Student: The target is cytochrome c oxidase assembly factor 6 from Cantharellales, possibly just one domain of it: MSTPVAPSREDRKRCWESRDIYFSCLDAAQVVVPGEEGTKCDAQKKAYGTDCAKSWVDYFNKRRVLAERQKATLKEVERQRLEAEAKGFRR

The starting binder is a nanobody, numbered sequentially along its chain: QVQLQESGGGLVQAGGSLRLSCAASRSYLSAFIVNWYRQPPGMQRELVATIEFGDTTTYADSVKGRFTISRDRARNTVYLQMNSLKPEDTGVYYCNAVLFTRFSGRVYEYWGQGTQVTVSS

Co-folded model of the target and the binder:
């Protein structure tokens, strides 16, 4: 039985590239959670799952969801702050 | 790796038309900003047309009204339709695709090898 080959630098770069292409397709479709895009990004999703180990896919998908939701929260906090300043609140 | 291939170049008489194609392998261009550049003989490479991932298009002044950039998502191809060609349009035409990523902050840029367009008077 052969020992599994450790990922090369090129394997990691391919995984990262496929991840970023898929996530950018999700961004264009305005979908936060991987898997909720229907059929829109099928080829990118397939390449991502092929090029990245499952554990990396699970990790990156969770990281995407957290990051996108944090951005939405920060945008809303900033919007509320600017609105309050325009109305003269916040003494 | 993403690879871009241009096609559709050739020799054409002034006033004629050509359609250039940029096809991608191993990825879909739908999320990319896709540009057409050209390099006239002895000159610097110049931007000709852009199509953004939302299909907004822009054009260099010298080609506005004559050239049309478009995207066929099903065929994973971006086209440059060139009408009313002039000898000044002669040059090597390059497809360029750029992806700005939000997740990693990486920028991915790919170039084709170019296709020759020659417009005779």
């Amino acid at each position: 039985m052969s020992t599994p080959v450790a990922p090369s630098r090129e394997d990691r770069k391919r995984c990262w590239e496929s991840r970023d292409i898929y996530f950018s397709c999700l961004d264009a479709a305005q979908v936060v959670v991987p898997g909720e895009e229907g059929t829109k990004c099928d080829a990118q999703k397939k390449a991502y799952g092929t090029d990245c180990a499952k554990s990396w896919v699970d990790y990156f998908n969770k990281r995407r969801v957290l990051a996108e939701r944090q951005k939405a929260t920060l945008k809303e906090v900033e919007r509320q702050r600017l609105e309050a300043e325009a109305k003269g609140f916040r003494r | 790796q993403v690879q871009l291939q241009e096609s559709g170049g050739g020799l054409v008489q002034a006033g004629g038309s050509l359609r250039l194609s940029c096809a991608a392998s191993r990825s879909y261009l739908s999320a990319f900003i896709v540009n057409w550049y050209r390099q006239p003989p002895g000159m610097q490479r110049e931007l000709v047309a852009t199509i953004e991932f939302g299909d907004t298009t822009t054009y260099a002044d010298s080609v506005k009204g004559r050239f049309t950039i478009s995207r066929d998502r099903a065929r994973n191809t971006v086209y440059l339709q060139m009408n009313s060609l002039k000898p000044e349009d002669t040059g090597v035409y390059y497809c360029n695709a750029v992806l700005f990523t939000r997740f990693s902050g990486r920028v991915y840029e790919y170039w084709g090898q170019g296709t020759q367009v020659t417009v005779s008077s």

Where is the site?

Tutor: On a helical surface, where the target's acidic Glu17, Asp20, Asp27 and Glu68 lie among hydrophobic and basic residues. All the structures and binding effects here are computed, not measured.

Student: In the binder's CDR3 loop, Ser104 hydrogen-bonds to target Asp20. Does p.Ser104Asn favour binding or disfavour it?

Tutor: It is predicted to disfavour it strongly. The variant cannot be placed reliably on the target. Asparagine's larger amide probably fits poorly where a small hydroxyl meets the carboxylate.

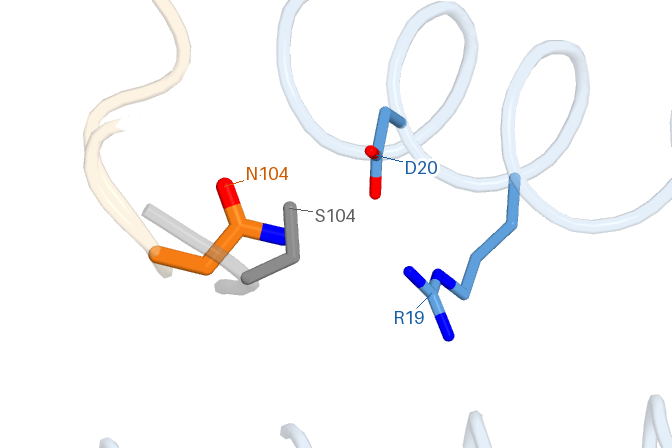
The p.Ser104Asn edit beside target Arg19 and Asp20, with the old side chain gray, the new one orange and target residues blue. Only one of the repeated predictions is pictured each time, with dashes for its possible hydrogen bonds; the text follows the consensus of the predictions, so the two can differ.

Student: Ser27 in CDR1 grazes target Ile21. Can p.Ser27Thr be regarded as beneficial?

Tutor: No, it is predicted to be inconsequential. Threonine brushes target Ile21 and Gln44, apparently too lightly to matter.

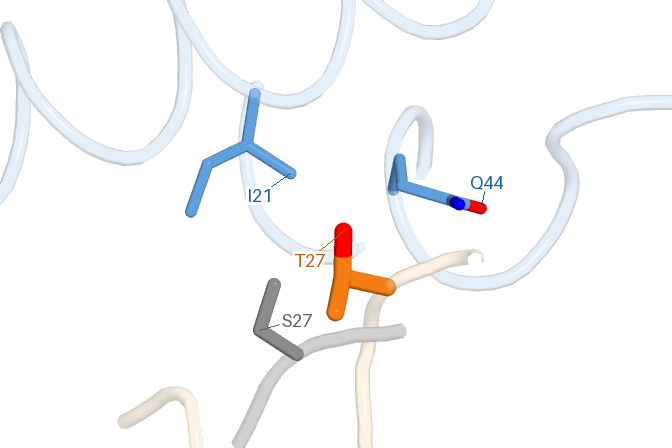
The p.Ser27Thr edit with target Ile21 and Gln44.

Student: Arg102 in CDR3 rests against target Asp27 and forms salt bridges with it and Glu68, though the target's positive Lys71 is nearby. Does p.Arg102Gly weaken binding?

Tutor: Yes, predicted binding falls sharply, and no dependable binding arrangement emerges. Glycine removes a long, positive side chain from beside two acids and may also loosen the loop.

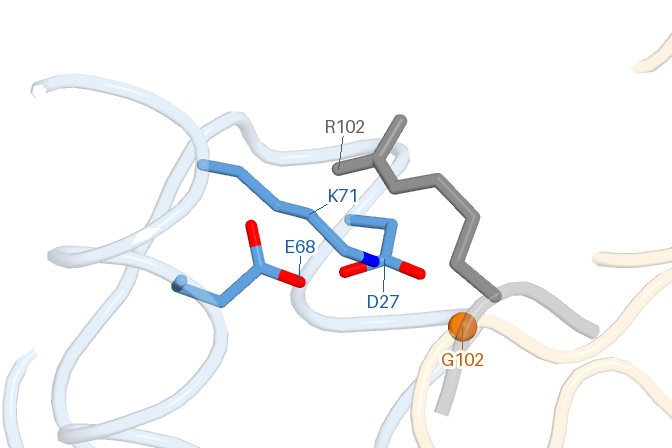
The p.Arg102Gly variant laid onto the earlier design's pose, with target Asp27, Glu68 and Lys71.

Student: Tyr28 in CDR1 lies against target Ala43 and Gln44. Suppose p.Tyr28Ser is present. Does this become a poorer binder?

Tutor: No, it is modelled as about equally good. Serine only skims target Gln44, so the ring's packing seems dispensable.

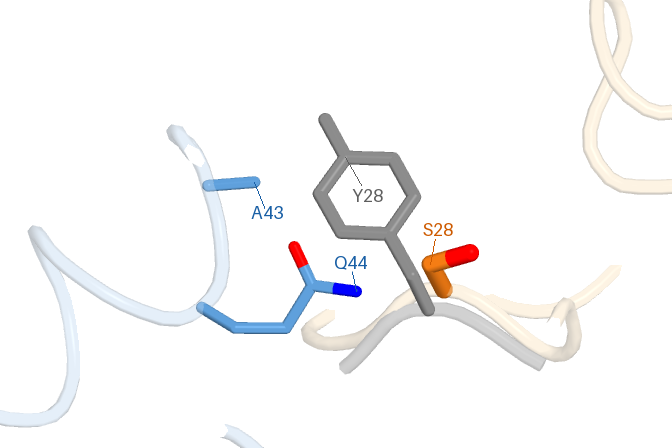
The p.Tyr28Ser edit with target Ala43 and Gln44.

Student: Back to binder Arg102 and its bridges to target Asp27 and Glu68. Does the p.Arg102Lys variant show enhanced affinity over the best design so far?

Tutor: No, predicted affinity is comparable. Lysine loses both bridges and remains near target Lys71. Perhaps a long, positive side chain matters more than exact pairing.

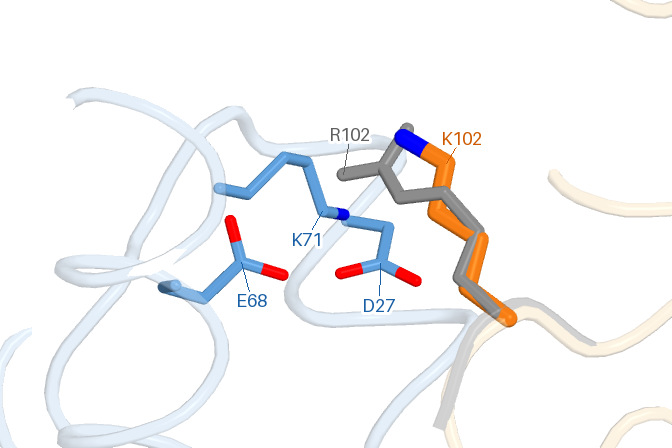
The p.Arg102Lys edit with target Asp27, Glu68 and Lys71.

Student: Tyr110 in CDR3 leans on target Glu17 and hydrogen-bonds to it. Does p.Tyr110Phe favour binding or disfavour it?

Tutor: It disfavours it, by prediction. The ring still meets target Glu17, but the hydrogen bond goes, and binder Tyr28 loses contact with target Ala43. The missing hydroxyl is the likeliest cause.

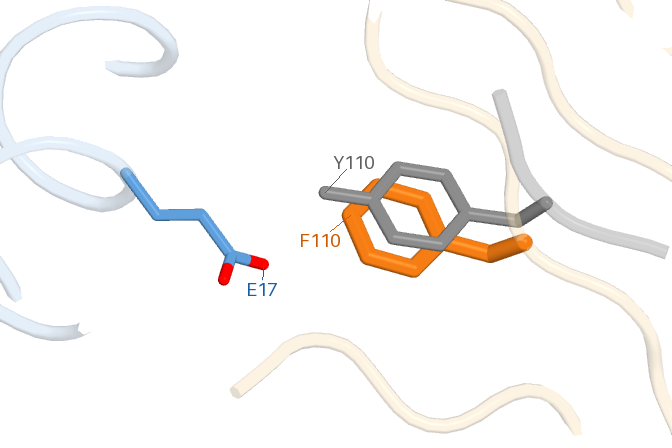
The p.Tyr110Phe edit with target Glu17.

Student: Phe103 in CDR3 nestles among target Arg19, Phe23, Arg63 and Arg64. Can p.Phe103Leu be considered beneficial for engaging the target?

Tutor: No, it is predicted to be highly detrimental, leaving the binder's placement uncertain. A flat aromatic ring can lie against arginines and another ring, which branched leucine probably cannot mimic.

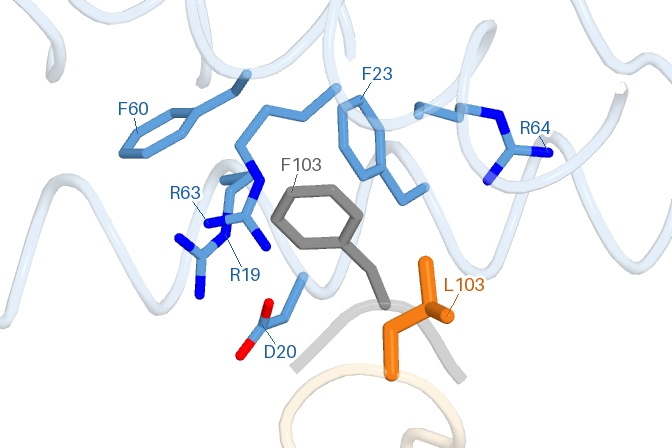
The p.Phe103Leu edit with target Arg19, Asp20, Phe23, Phe60, Arg63 and Arg64.

Student: Binder Ser27 has only its glancing contact with target Ile21. Does p.Ser27Val weaken binding?

Tutor: No, computed binding looks unaffected. Valine settles against target Ile21, binder Tyr28 shifts from target Ala43 and Gln44 to target Ala28, and binder Arg106 is no longer near target Arg19. These changes may be minor or may cancel out.

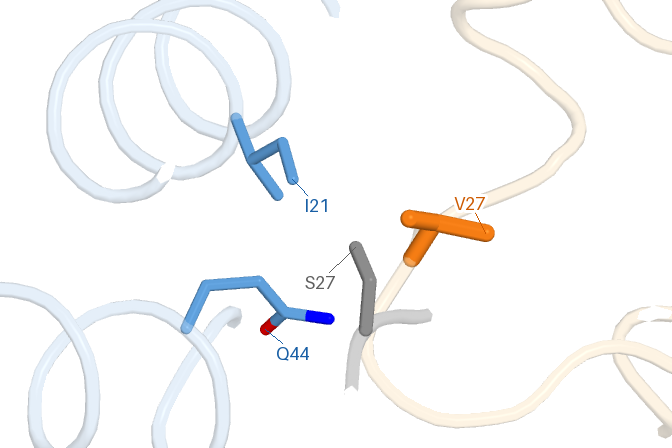
The p.Ser27Val edit with target Ile21 and Gln44.

Student: Phe32 in CDR1 has no consistent contact with the target. Suppose p.Phe32Tyr is present. Is the binder poorer?

Tutor: No, it is expected to be about as good. Tyrosine just reaches target Ile21, while binder Tyr28 loses its packing with target Ala43 and Gln44, which again seems expendable. The starting design remains the best design so far.

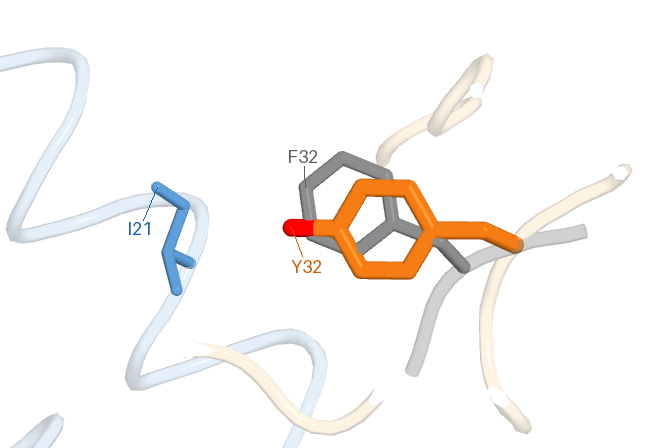
The p.Phe32Tyr edit with target Ile21.

Student: Phe53 in CDR2 also lacks a lasting target contact. Does the p.Phe53Ser variant show enhanced affinity?

Tutor: Yes, predicted affinity is enhanced, and the edit is carried forward. Serine makes no regular contact either, so the contacts do not explain the gain.

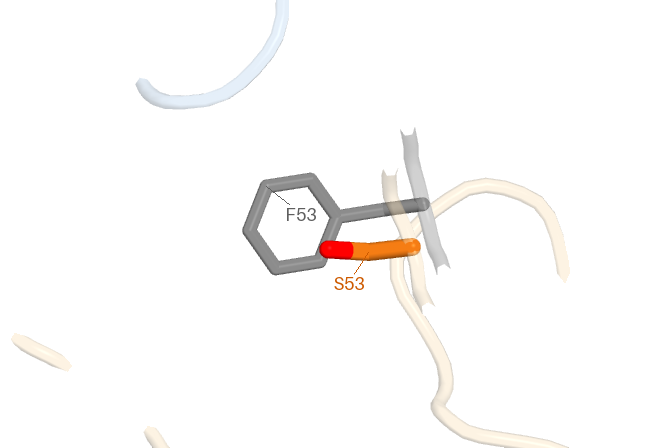
The p.Phe53Ser edit, with no target residue close enough to draw.

Student: Binder Arg102 still bridges to target Asp27 and Glu68, now with target Arg64 nearby as well as Lys71. Does p.Arg102Phe favour binding or disfavour it?

Tutor: It heavily disfavours predicted binding. Phenylalanine merely grazes target Asp27. Unlike lysine, it offers the acids no positive charge, which may explain the difference.

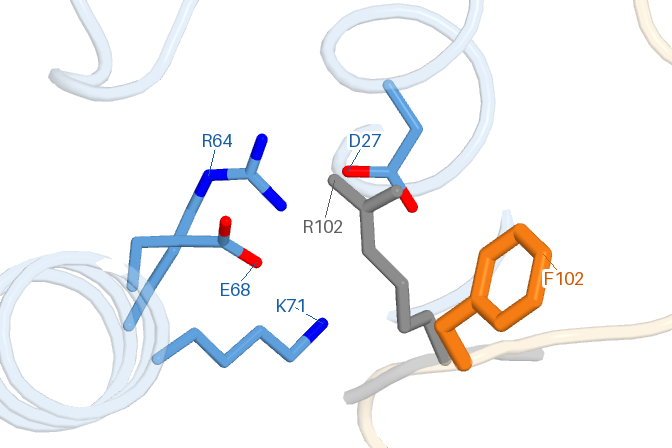
The p.Arg102Phe edit with target Asp27, Arg64, Glu68 and Lys71.

Student: Thr56 in CDR2 has no stable partner on the target. Can p.Thr56Ser be regarded as beneficial?

Tutor: No, its computed effect is inconsequential. Serine finds no partner either, and binder Phe103 loses a contact with target Phe60 at no evident cost.

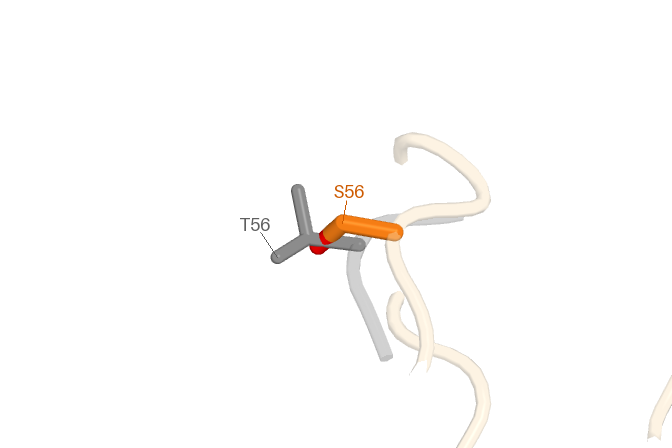
The p.Thr56Ser edit, with no target residue close enough to draw.

Student: Thr101 in CDR3 sits against target Asp20. Does p.Thr101Glu weaken binding?

Tutor: Yes, severely in the prediction, which yields no trustworthy complex. Glutamate brings extra length and a negative charge beside target Asp20 and Asp27, so repulsion and crowding are both plausible.

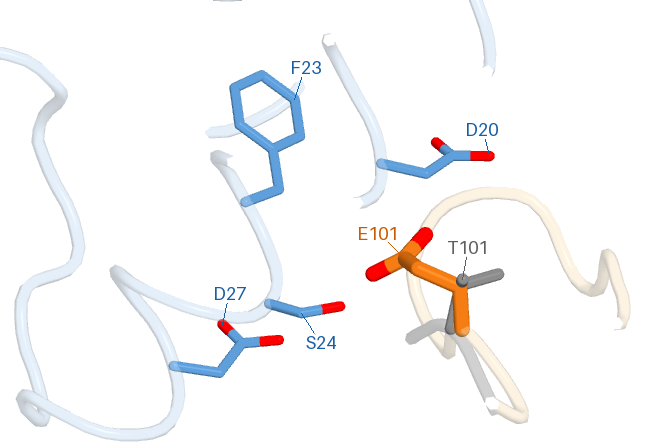
The p.Thr101Glu edit with target Asp20, Phe23, Ser24 and Asp27.

Student: Phe100 in CDR3 brushes target Ser24. Suppose p.Phe100Tyr is present. Does this become a poorer binder?

Tutor: No, it is predicted to be a better one, and the edit joins p.Phe53Ser in the best design so far. Tyrosine touches target Ser24 just as faintly, leaving the improvement unexplained.

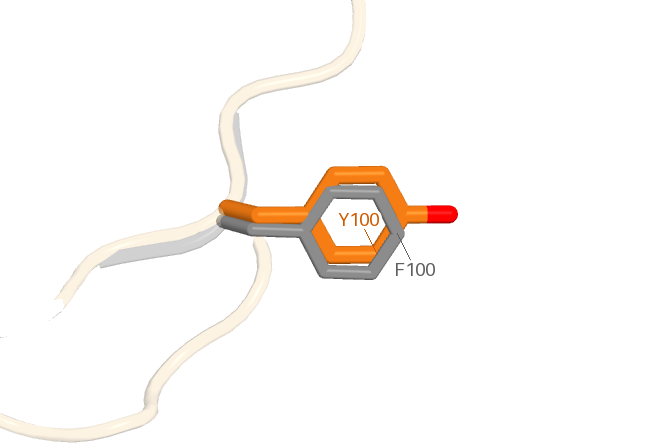
The p.Phe100Tyr edit, with no target residue close enough to draw.

Student: Binder Ser27 still skims target Ile21. Does the p.Ser27Arg variant show enhanced affinity over the best design so far?

Tutor: No, modelled affinity is comparable. Arginine forms a salt bridge with target Glu17, but the cost of shedding water and ordering a flexible side chain may offset it.

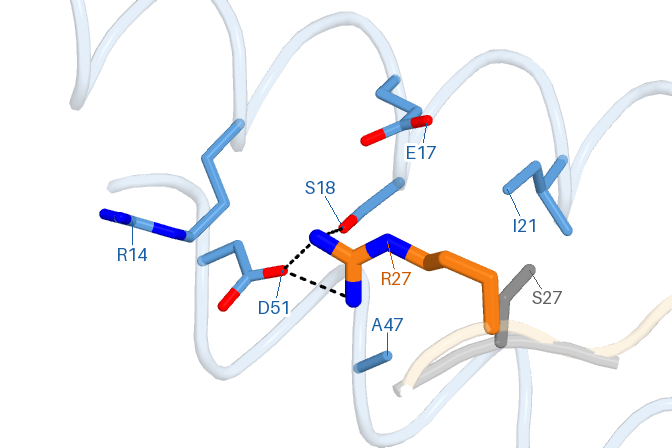
The p.Ser27Arg edit with target Arg14, Glu17, Ser18, Ile21, Ala47 and Asp51.

Student: Binder Thr101 rests on target Asp20. Does p.Thr101Ser favour binding or disfavour it?

Tutor: It favours predicted binding, and the edit is kept. Serine retains the packing and adds a hydrogen bond to target Asp20. Without threonine's methyl group, the hydroxyl may turn more easily toward the carboxylate that glutamate presumably repels.

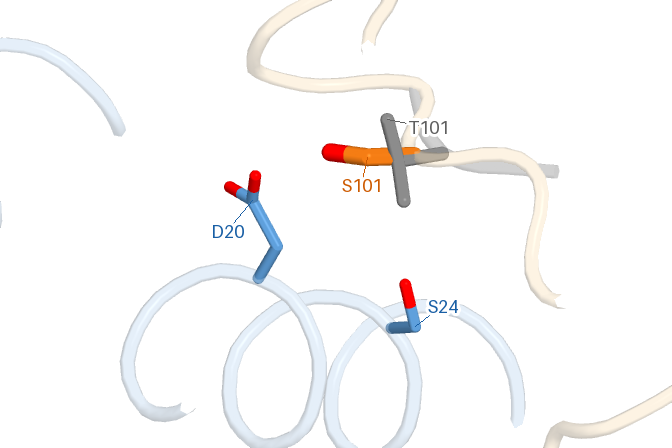
The p.Thr101Ser edit with target Asp20 and Ser24.

Student: Binder Tyr28 now lies against target Gln44. Can p.Tyr28Leu be considered beneficial?

Tutor: No, it is predicted to make little difference. Leucine keeps that contact. Since serine is tolerated too, this position seems undemanding.

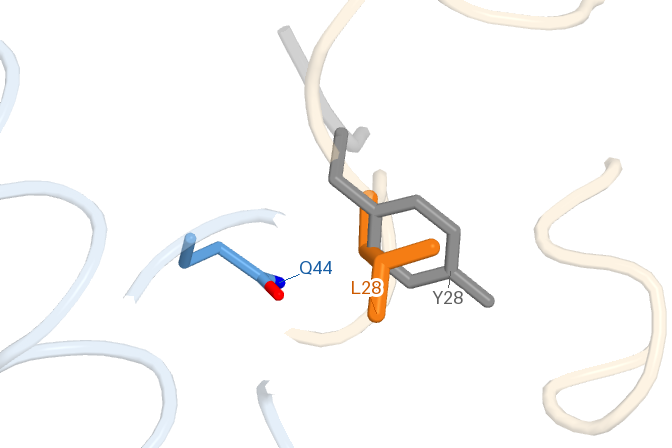
The p.Tyr28Leu edit with target Gln44.

Student: Binder Arg102 pairs with target Asp27 and Glu68, close to target Arg64 and Lys71. Does p.Arg102Trp weaken binding?

Tutor: Yes, it is predicted to. Tryptophan lies against target Lys71 and makes no salt bridges. That packing probably cannot repay the loss of positive charge, so arginine stays.

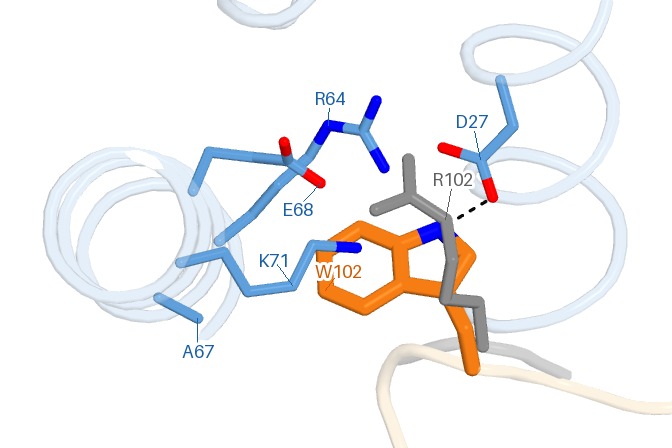
The p.Arg102Trp edit with target Asp27, Arg64, Ala67, Glu68 and Lys71.

Student: Which design is best overall?

Tutor: The one carrying p.Phe53Ser + p.Phe100Tyr + p.Thr101Ser, which has a confidently modelled interface and is predicted to bind far better than the start: QVQLQESGGGLVQAGGSLRLSCAASRSYLSAFIVNWYRQPPGMQRELVATIESGDTTTYADSVKGRFTISRDRARNTVYLQMNSLKPEDTGVYYCNAVLYSRFSGRVYEYWGQGTQVTVSS

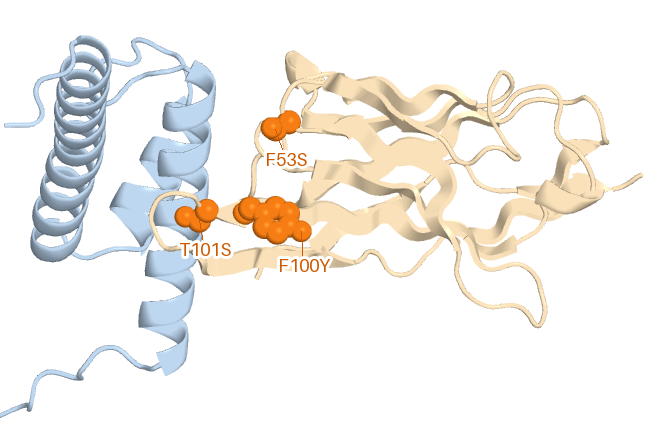
The whole final complex, with the target pale blue, the binder pale orange and side chains that differ from the start as orange spheres.

Student: So what does this target want from a binder?

Tutor: The predictions favour an interface carried by CDR3, with hydroxyls facing the target's acids: small serines at binder positions 101 and 104 for target Asp20, and tyrosine at 110 for target Glu17. They also favour an aromatic ring at binder position 103, against target Phe23 and the surrounding arginines, and arginine or lysine at 102, near target Asp27 and Glu68.

In the modelled complex, binder Tyr108 also hydrogen-bonds to target Asp20, binder Leu99 covers target Ile21 and Ser24, and binder Arg106 lies on target Trp16, though no variant tests these. Binder Ser53 and Tyr100 are favoured for unclear reasons, while positions 27, 28, 32 and 56 seem indifferent to the edits tried.

The predictions argue against glycine or an aromatic residue at binder position 102, glutamate at 101, leucine at 103, asparagine at 104, and removing the hydroxyl at 110.